How can a small protein cover a long, largely hydrophobic helical surface while accommodating the polar and charged side chains scattered along it? That is the problem this site on phage regulatory protein CII (CP76) poses for a 91-residue minibinder.

Target sequence: MTRDFSSYLKNHTEALVKDVGVEAACAITGKSKATLGRYYSHHDEHANRYMPIDTVAHLEDAAGYPHVTTALAELAGLHLARSRNDPSARDGHVTSDVALLSRRFGLLMEAYAEAIADNVITTAEARQMLAETMELQKVLVEMKLHLEAATD

Starting binder: NKEIAKKFIEALKSFENNPKKLIKIIDDLIEFLDEFDDSAEEILKLADKKSDDDSEYKPRIDKKDLLDKMEKSFEKIMEELEESIKEKRKQ

Folding the sequences together gives this model.
Amino acid sequence: MTRDFSSYLKNHTEALVKDVGVEAACAITGKSKATLGRYYSHHDEHANRYMPIDTVAHLEDAAGYPHVTTALAELAGLHLARSRNDPSARDGHVTSDVALLSRRFGLLMEAYAEAIADNVITTAEARQMLAETMELQKVLVEMKLHLEAATD
Amino acid sequence: NKEIAKKFIEALKSFENNPKKLIKIIDDLIEFLDEFDDSAEEILKLADKKSDDDSEYKPRIDKKDLLDKMEKSFEKIMEELEESIKEKRKQ
Repeated sequence: MTRDFSSYLKNHTEALVKDVGVEAACAITGKSKATLGRYYSHHDEHANRYMPIDTVAHLEDAAGYPHVTTALAELAGLHLARSRNDPSARDGHVTSDVALLSRRFGLLMEAYAEAIADNVITTAEARQMLAETMELQKVLVEMKLHLEAATD
Repeated sequence: NKEIAKKFIEALKSFENNPKKLIKIIDDLIEFLDEFDDSAEEILKLADKKSDDDSEYKPRIDKKDLLDKMEKSFEKIMEELEESIKEKRKQ
């Protein structure tokens, strides 16, 4: 069976960045949003671009879970012991993911509806929509990790 | 609005037993949200160029094309999910 190491690492790199939060990750690492995004981009032009290990270490120190370190251990045929916050191992994670997704999608649709009510989007409304899409992306990435674990 | 969100969540629930297909749908949605974020950031850049004393009060910006694009993208995602549900029900 062939595993795509690049996609696996990039998915967990994305989970790390979004677990920390993109703005906080930029502040911690001194890297731009575009640079961090290239580390986990699946596009061919960025396919060989990976997060440096020192950047991983800084972000994992701030994260709730060592996403990339765990992925590397699994690629080596190892499993890290005693992970209590492993997003891919939580009981009923797919069902609870759908409920959380429903909440975040509803909040995004409310923000969108408010923004289009008068055909004018204020800076406050644009910031609110960015915050809601960021929270929704966190839920989606965690759901993807849960689904990947289910296909082991 | 609320009806669209309910359809979207129901479609996602119908795929919970097909993780590879759901992962692809999730990736497509993440890509859409990244494009949505880029569009919102562009709006913020335009607001900054106009004036700092207008931060709470904004003149009309040509956002209609952006909002129409966002609405069409949501409709396209919903159509793809509905089509996938029909294929799953045939199985």

All structures and shifts in binding described here are computed, not measured. Each mutant is built on and compared with the incumbent, the best binder so far.

## Mutant 1

Problem: What do I26E and I30V do in binder helix 2?

Solution: The mutant is predicted to bind much more weakly. Both isoleucines touch target L140, and I26 also meets target M143 and K144. No reliable pose emerges, so the cost of burying glutamate is only a plausible explanation.

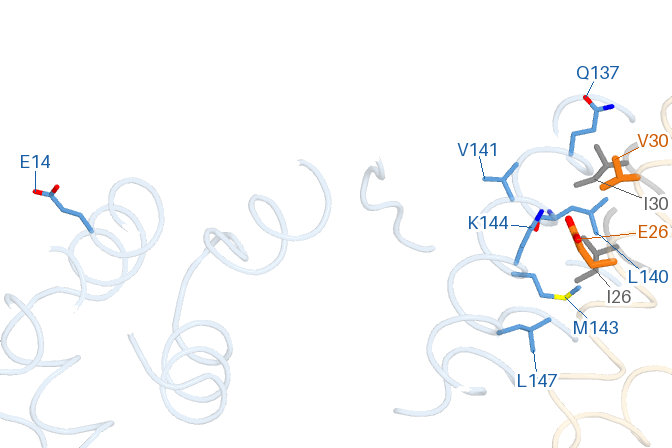
I26E and I30V near target L140, M143 and K144, with old side chains gray, new ones orange and target residues blue. Each close-up shows one of several predicted models, with close polar atoms joined by dashes; the text counts only contacts that most of the models share.

## Mutant 2

Problem: How do I23L and D34N fare in the same helix?

Solution: They are predicted to be damaging. I23 rests against target K144, L147 and E148, while D34 hydrogen-bonds to target Q137. The mutant cannot be placed confidently, leaving the cause open.

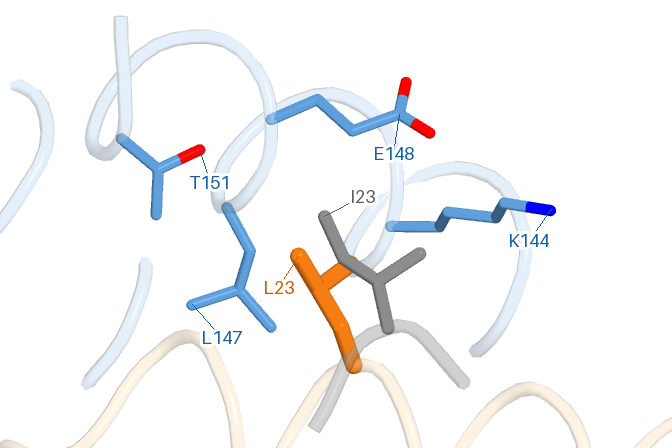
I23L beside target K144, L147 and E148.

## Mutant 3

Problem: What follows from D27T and E31D in helix 2?

Solution: Weaker binding is predicted. Threonine cannot keep D27's salt bridge to target K144, whereas E31 only grazes target H43. The bridge seems the likelier loss, though the new pose is uncertain.

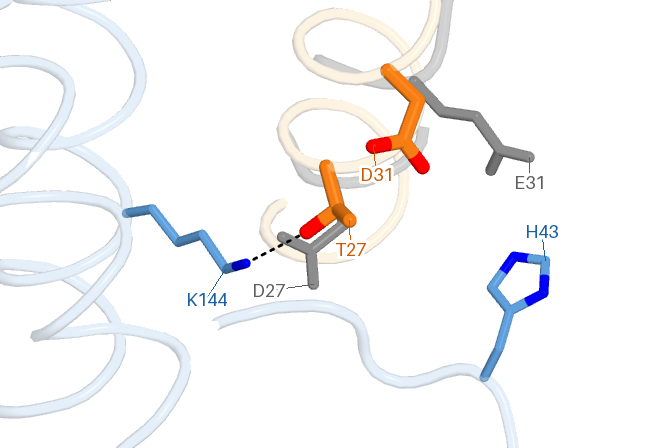
D27T and E31D with target H43 and K144.

## Mutant 4

Problem: What about E41D and I43F, late in helix 2?

Solution: They are predicted to be tolerated, without displacing the incumbent. The shorter D41 loses a salt bridge to target K33, and residue 43 trades target I121 for T123 and A126. Gains and losses may cancel.

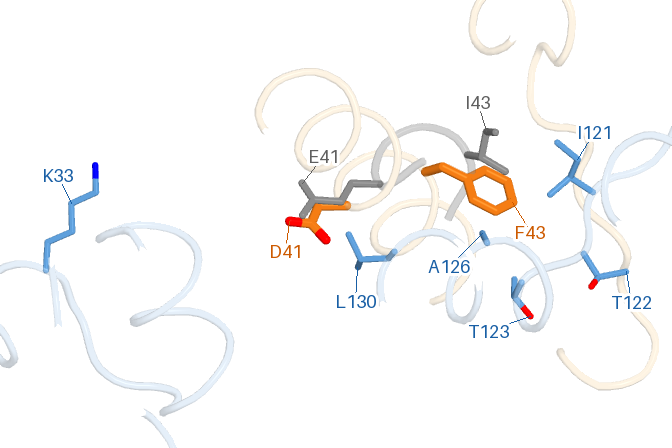
E41D and I43F near target K33, I121, T123 and A126.

## Mutant 5

Problem: How does the binder take I26M with the loop mutation R60K?

Solution: It is predicted to bind more weakly. The mutations alter I26's packing around target L140 and R60's against target V120, but without a dependable pose neither can be blamed.

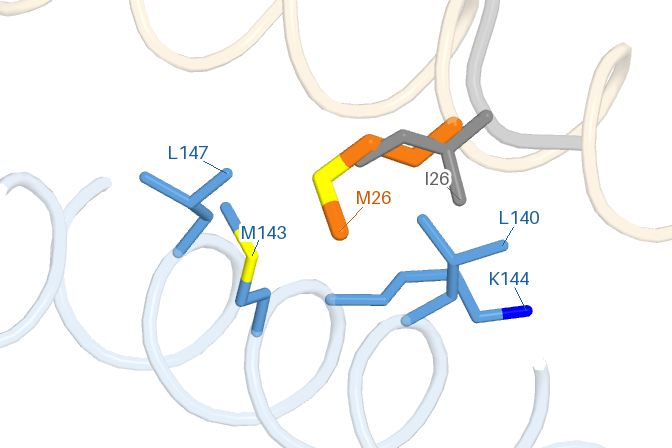
I26M among target L140, M143 and K144.

## Mutant 6

Problem: What comes of enlarging alanines in helices 1 and 2, through A5V and A40T?

Solution: The pair is predicted to be advantageous and is carried forward. T40 keeps target L130 and adds A126, while V5 leaves target F105 and merely brushes S102. Better filling at position 40 may be responsible.

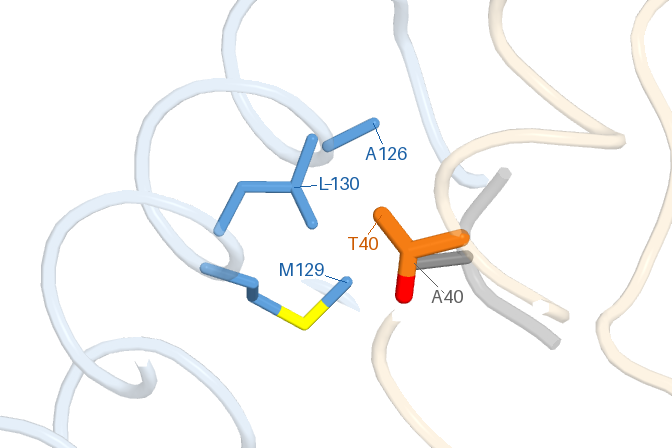
A40T beside target A126, M129 and L130.

## Mutant 7

Problem: What happens when D34N accompanies F74W in helix 3?

Solution: Predicted binding hardly changes, and the incumbent stays. N34 keeps the hydrogen bond to target Q137 and escapes repulsion from target E14, but its link to target K18 changes from salt bridge to hydrogen bond. Residue 74 shifts from target S102 and F105 to F105, L108, M109 and Y112, without net benefit.

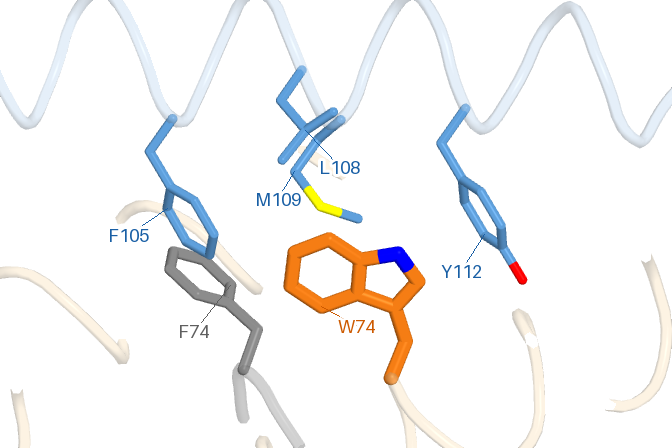
F74W near target F105, L108, M109 and Y112, with the old binder overlaid on the new pose.

## Mutant 8

Problem: How do two leucines in helix 2, I30L and A47L, perform?

Solution: The mutant is predicted to bind more tightly and becomes the incumbent. L30 extends beyond target L140 to Q137 and V141. L47 meets target T122, where alanine only skimmed T123. The added packing apparently outweighs binder D37's exchange of hydrogen bonds for a salt bridge.

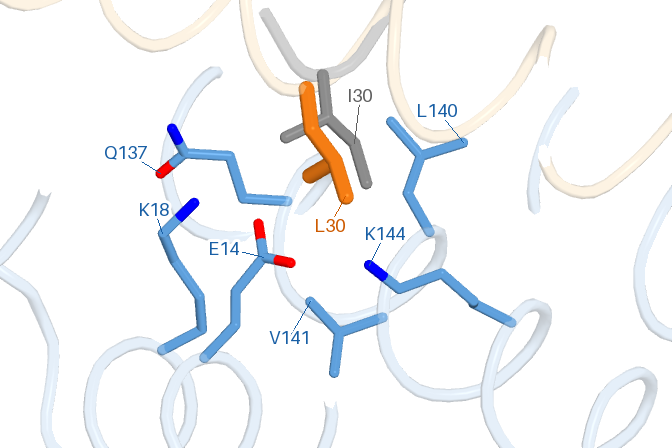
I30L with target Q137, L140 and V141.

## Mutant 9

Problem: What do F36W in helix 2 and S51D in a loop change?

Solution: They are predicted to be neutral and are not kept. Either ring at position 36 lies against target Y112, and residue 51 makes no lasting contact in either form.

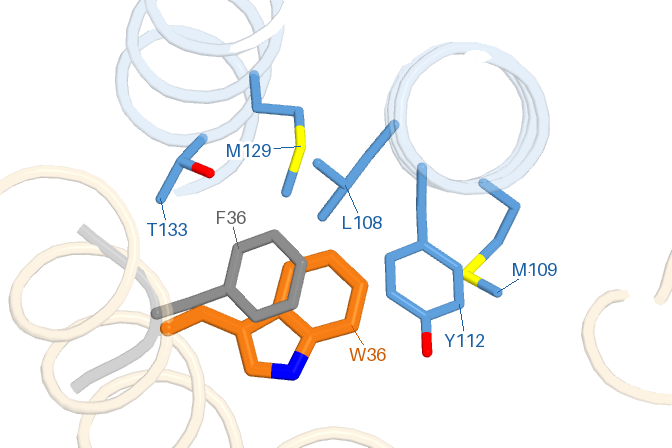
F36W near target L108, Y112 and M129.

## Mutant 10

Problem: What is the effect of I9K in helix 1 with D37E in helix 2?

Solution: The pair is predicted to be tolerated, leaving the incumbent in place. K9 loses target V98 but retains S102, perhaps through its hydrocarbon stem. E37 exchanges a salt bridge with target K33 for a hydrogen bond to target Q137.

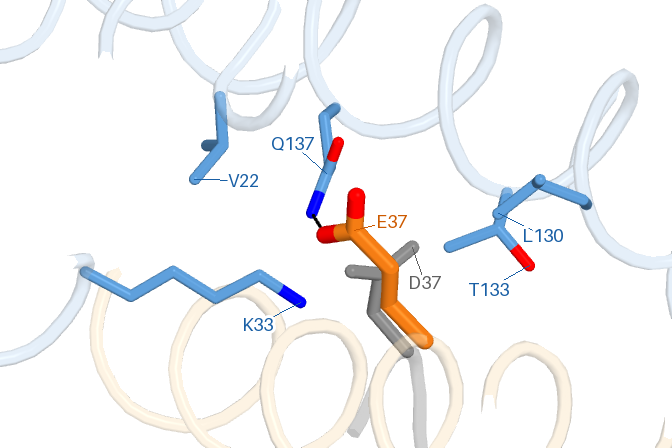
D37E near target K33, L130 and Q137.

## Mutant 11

Problem: What if V5A and L33V shorten side chains in helices 1 and 2?

Solution: This is predicted to be severely damaging. A5 loses target F105, while V33 still touches target T133, L136 and Q137. Valine may fill that patch poorly and favors helices less than leucine, but the contacts do not fully explain so large a drop.

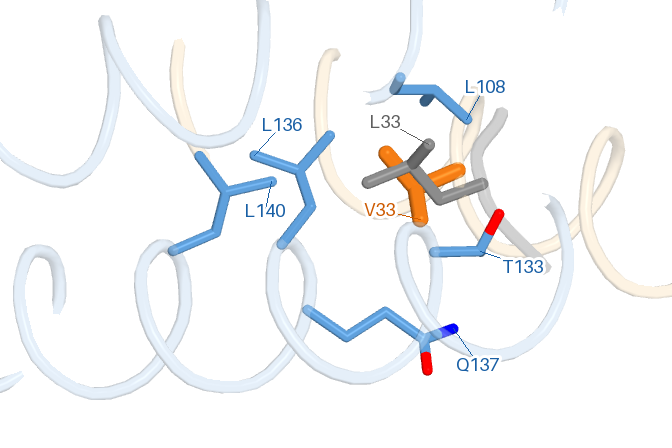
L33V against target T133, L136 and Q137.

## Mutant 12

Problem: How do I26R and E31V in helix 2 affect binding?

Solution: The mutant is predicted to bind more weakly. R26 hydrogen-bonds to the backbone of target L140, but loses target M143 and brings positive charge near target K144. V31 gives up a hydrogen bond to target H43. Repulsion and lost contacts could both contribute.

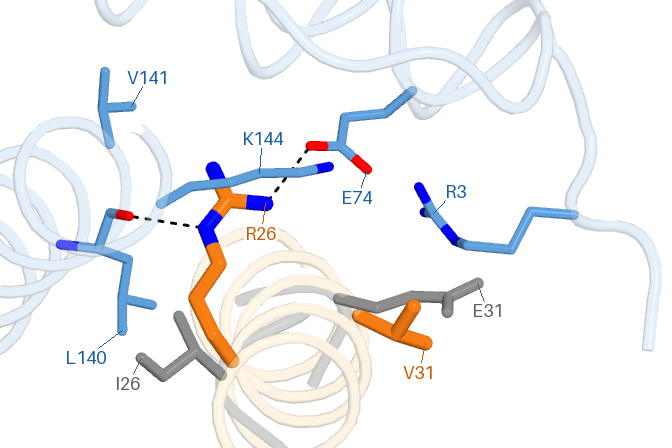
I26R and E31V with target L140, V141 and K144, the old binder overlaid on the new pose.

## Mutant 13

Problem: What if F8L and I26V trim side chains in helices 1 and 2?

Solution: Tighter binding is predicted, and both are adopted. V26 preserves isoleucine's contacts with target L140, M143 and K144. L8 keeps target F105 but releases L101 in this model, while binder I4 gains target F105 and M109. Smaller side chains may let the helices settle better.

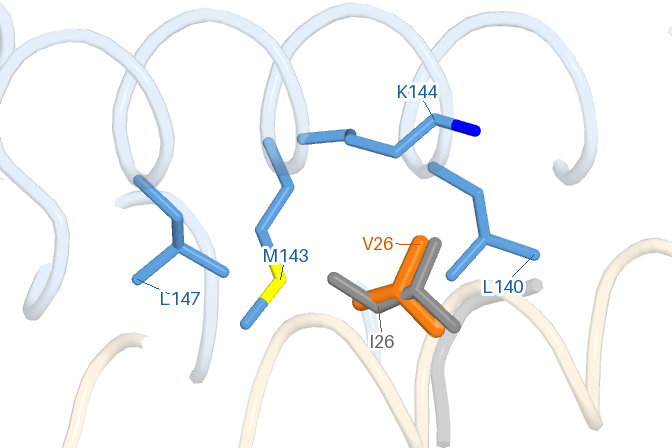
I26V among target L140, M143 and K144.

## Mutant 14

Problem: What results from I4Y in helix 1 with T40V and E41A in helix 2?

Solution: The combination is predicted to be advantageous, giving a new incumbent. Y4 retains target M109 but not F105. V40 holds threonine's contacts with target A126, M129 and L130, nonpolar partners that probably prefer methyl to hydroxyl. A41 sheds both repulsion from target E23 and a salt bridge to target K33. The individual contributions cannot be separated.

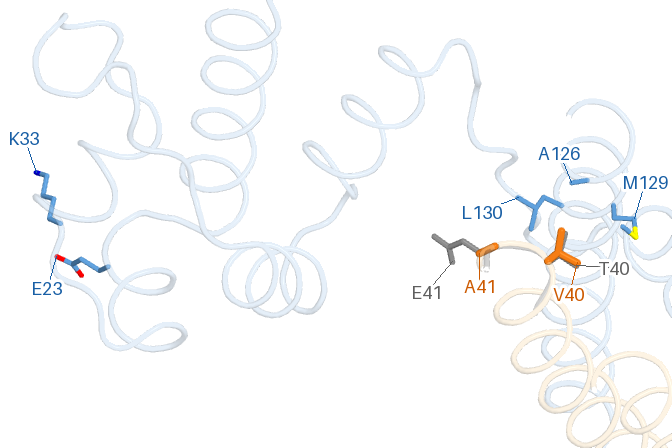
T40V and E41A near target E23, K33, A126 and L130.

## Mutant 15

Problem: How do I9K, A41R and F74Q, one in each helix, fare together?

Solution: They are predicted to weaken binding greatly. K9 still meets target S102 and R41 leans on target L130, but Q74 loses most of phenylalanine's packing against target M109 and Y112. That loss is a likely contributor.

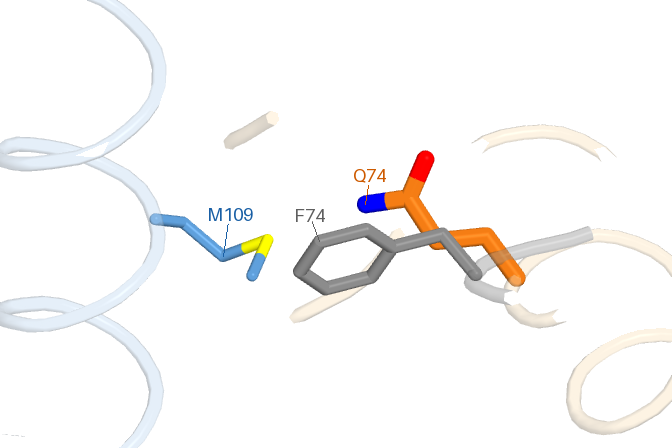
F74Q beside target M109, with the old binder overlaid on the new pose.

## Mutant 16

Problem: What happens when F74Q comes with the loop mutation D48E instead?

Solution: The mutant is predicted to bind more weakly. E48 gains a salt bridge to target R127, yet Q74 again scarcely reaches target M109. The new charge pair seems unable to compensate for the missing ring.

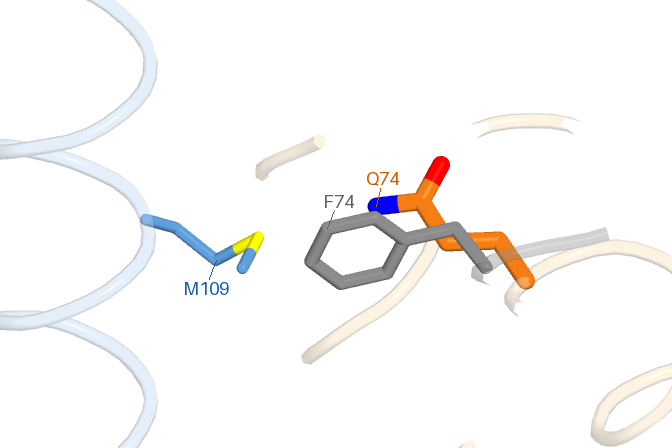
F74Q and target M109, with the old binder superimposed on the new pose.

## Mutant 17

Problem: What do I23L and L33F do in helix 2?

Solution: They are predicted to be highly damaging. L23 trades target E148 for K144. F33 adds target F105, L108 and L140, but binder D34 loses its hydrogen bond to target Q137 and binder L29 leaves target L101. The ring may crowd its neighbors out of place.

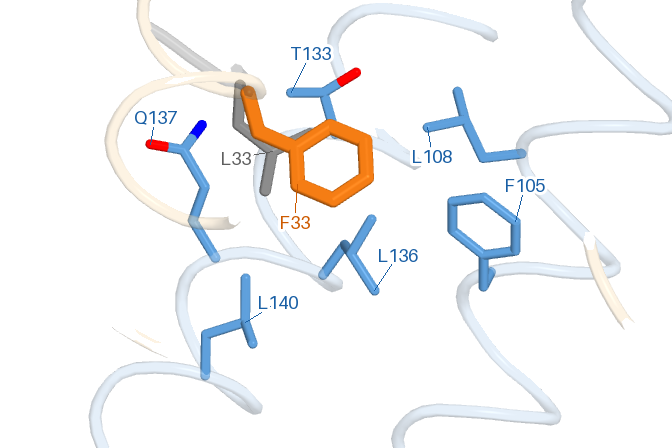
L33F among target F105, L108, L136 and Q137.

## Mutant 18

Problem: How does F36W combine with F74Q?

Solution: Much weaker binding is predicted. W36 gains target M109 and T133 but loses M129, while Q74 only skims target M109 and Y112. A larger ring on helix 2 apparently cannot replace the one removed from helix 3.

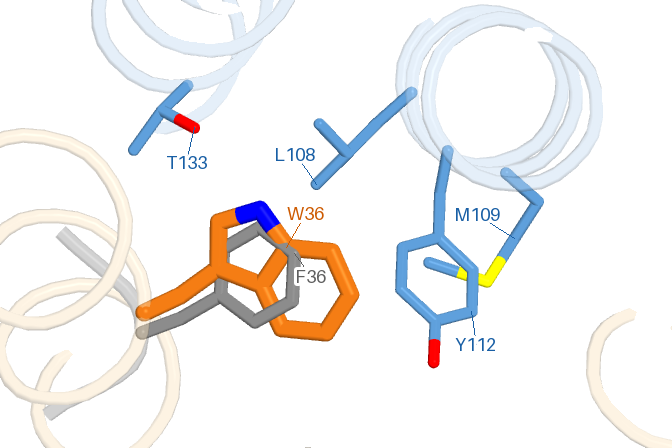
F36W with target L108, M109, Y112 and T133.

## What the target wants

The best design is mutant 14, predicted to bind far more tightly than the start, with a confidently modelled interface. It carries I4Y, A5V, F8L, I26V, I30L, A40V, E41A and A47L.

Final binder: NKEYVKKLIEALKSFENNPKKLIKIVDDLLEFLDEFDDSVAEILKLLDKKSDDDSEYKPRIDKKDLLDKMEKSFEKIMEELEESIKEKRKQ

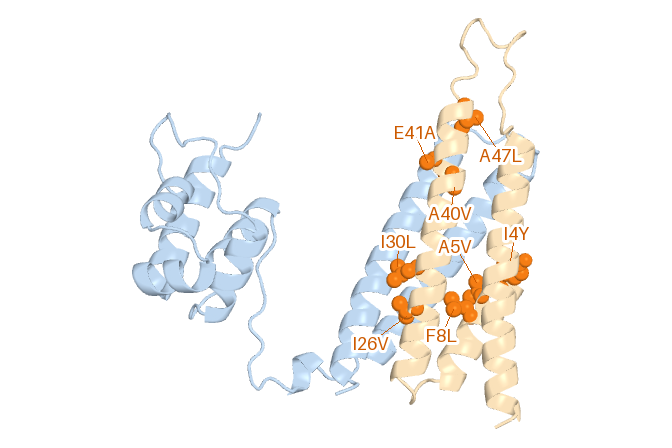
The final complex, with the target pale blue, the binder pale orange and side chains that differ from the start as orange spheres.

The predictions favor a stripe of well-fitted aliphatic side chains along binder helix 2: V26 and L30 around target L140, L33 against target L136, V40 against target A126 and L130, and L47 near target T123. Binder D27 and D34 supply polar partners for target K144 and Q137. Alongside, the favored design uses aromatic Y4, F36 and F74 around target M109 and Y112, with L8 on target F105.

Because the mutations come in groups, the cautions are inferences. The predictions disfavor charge or methionine at binder position 26, valine or phenylalanine at 33, leucine at 23, glutamine at 74, and removing the acid at 27. They reward side chains that fit the available space more consistently than those that simply touch more of the target.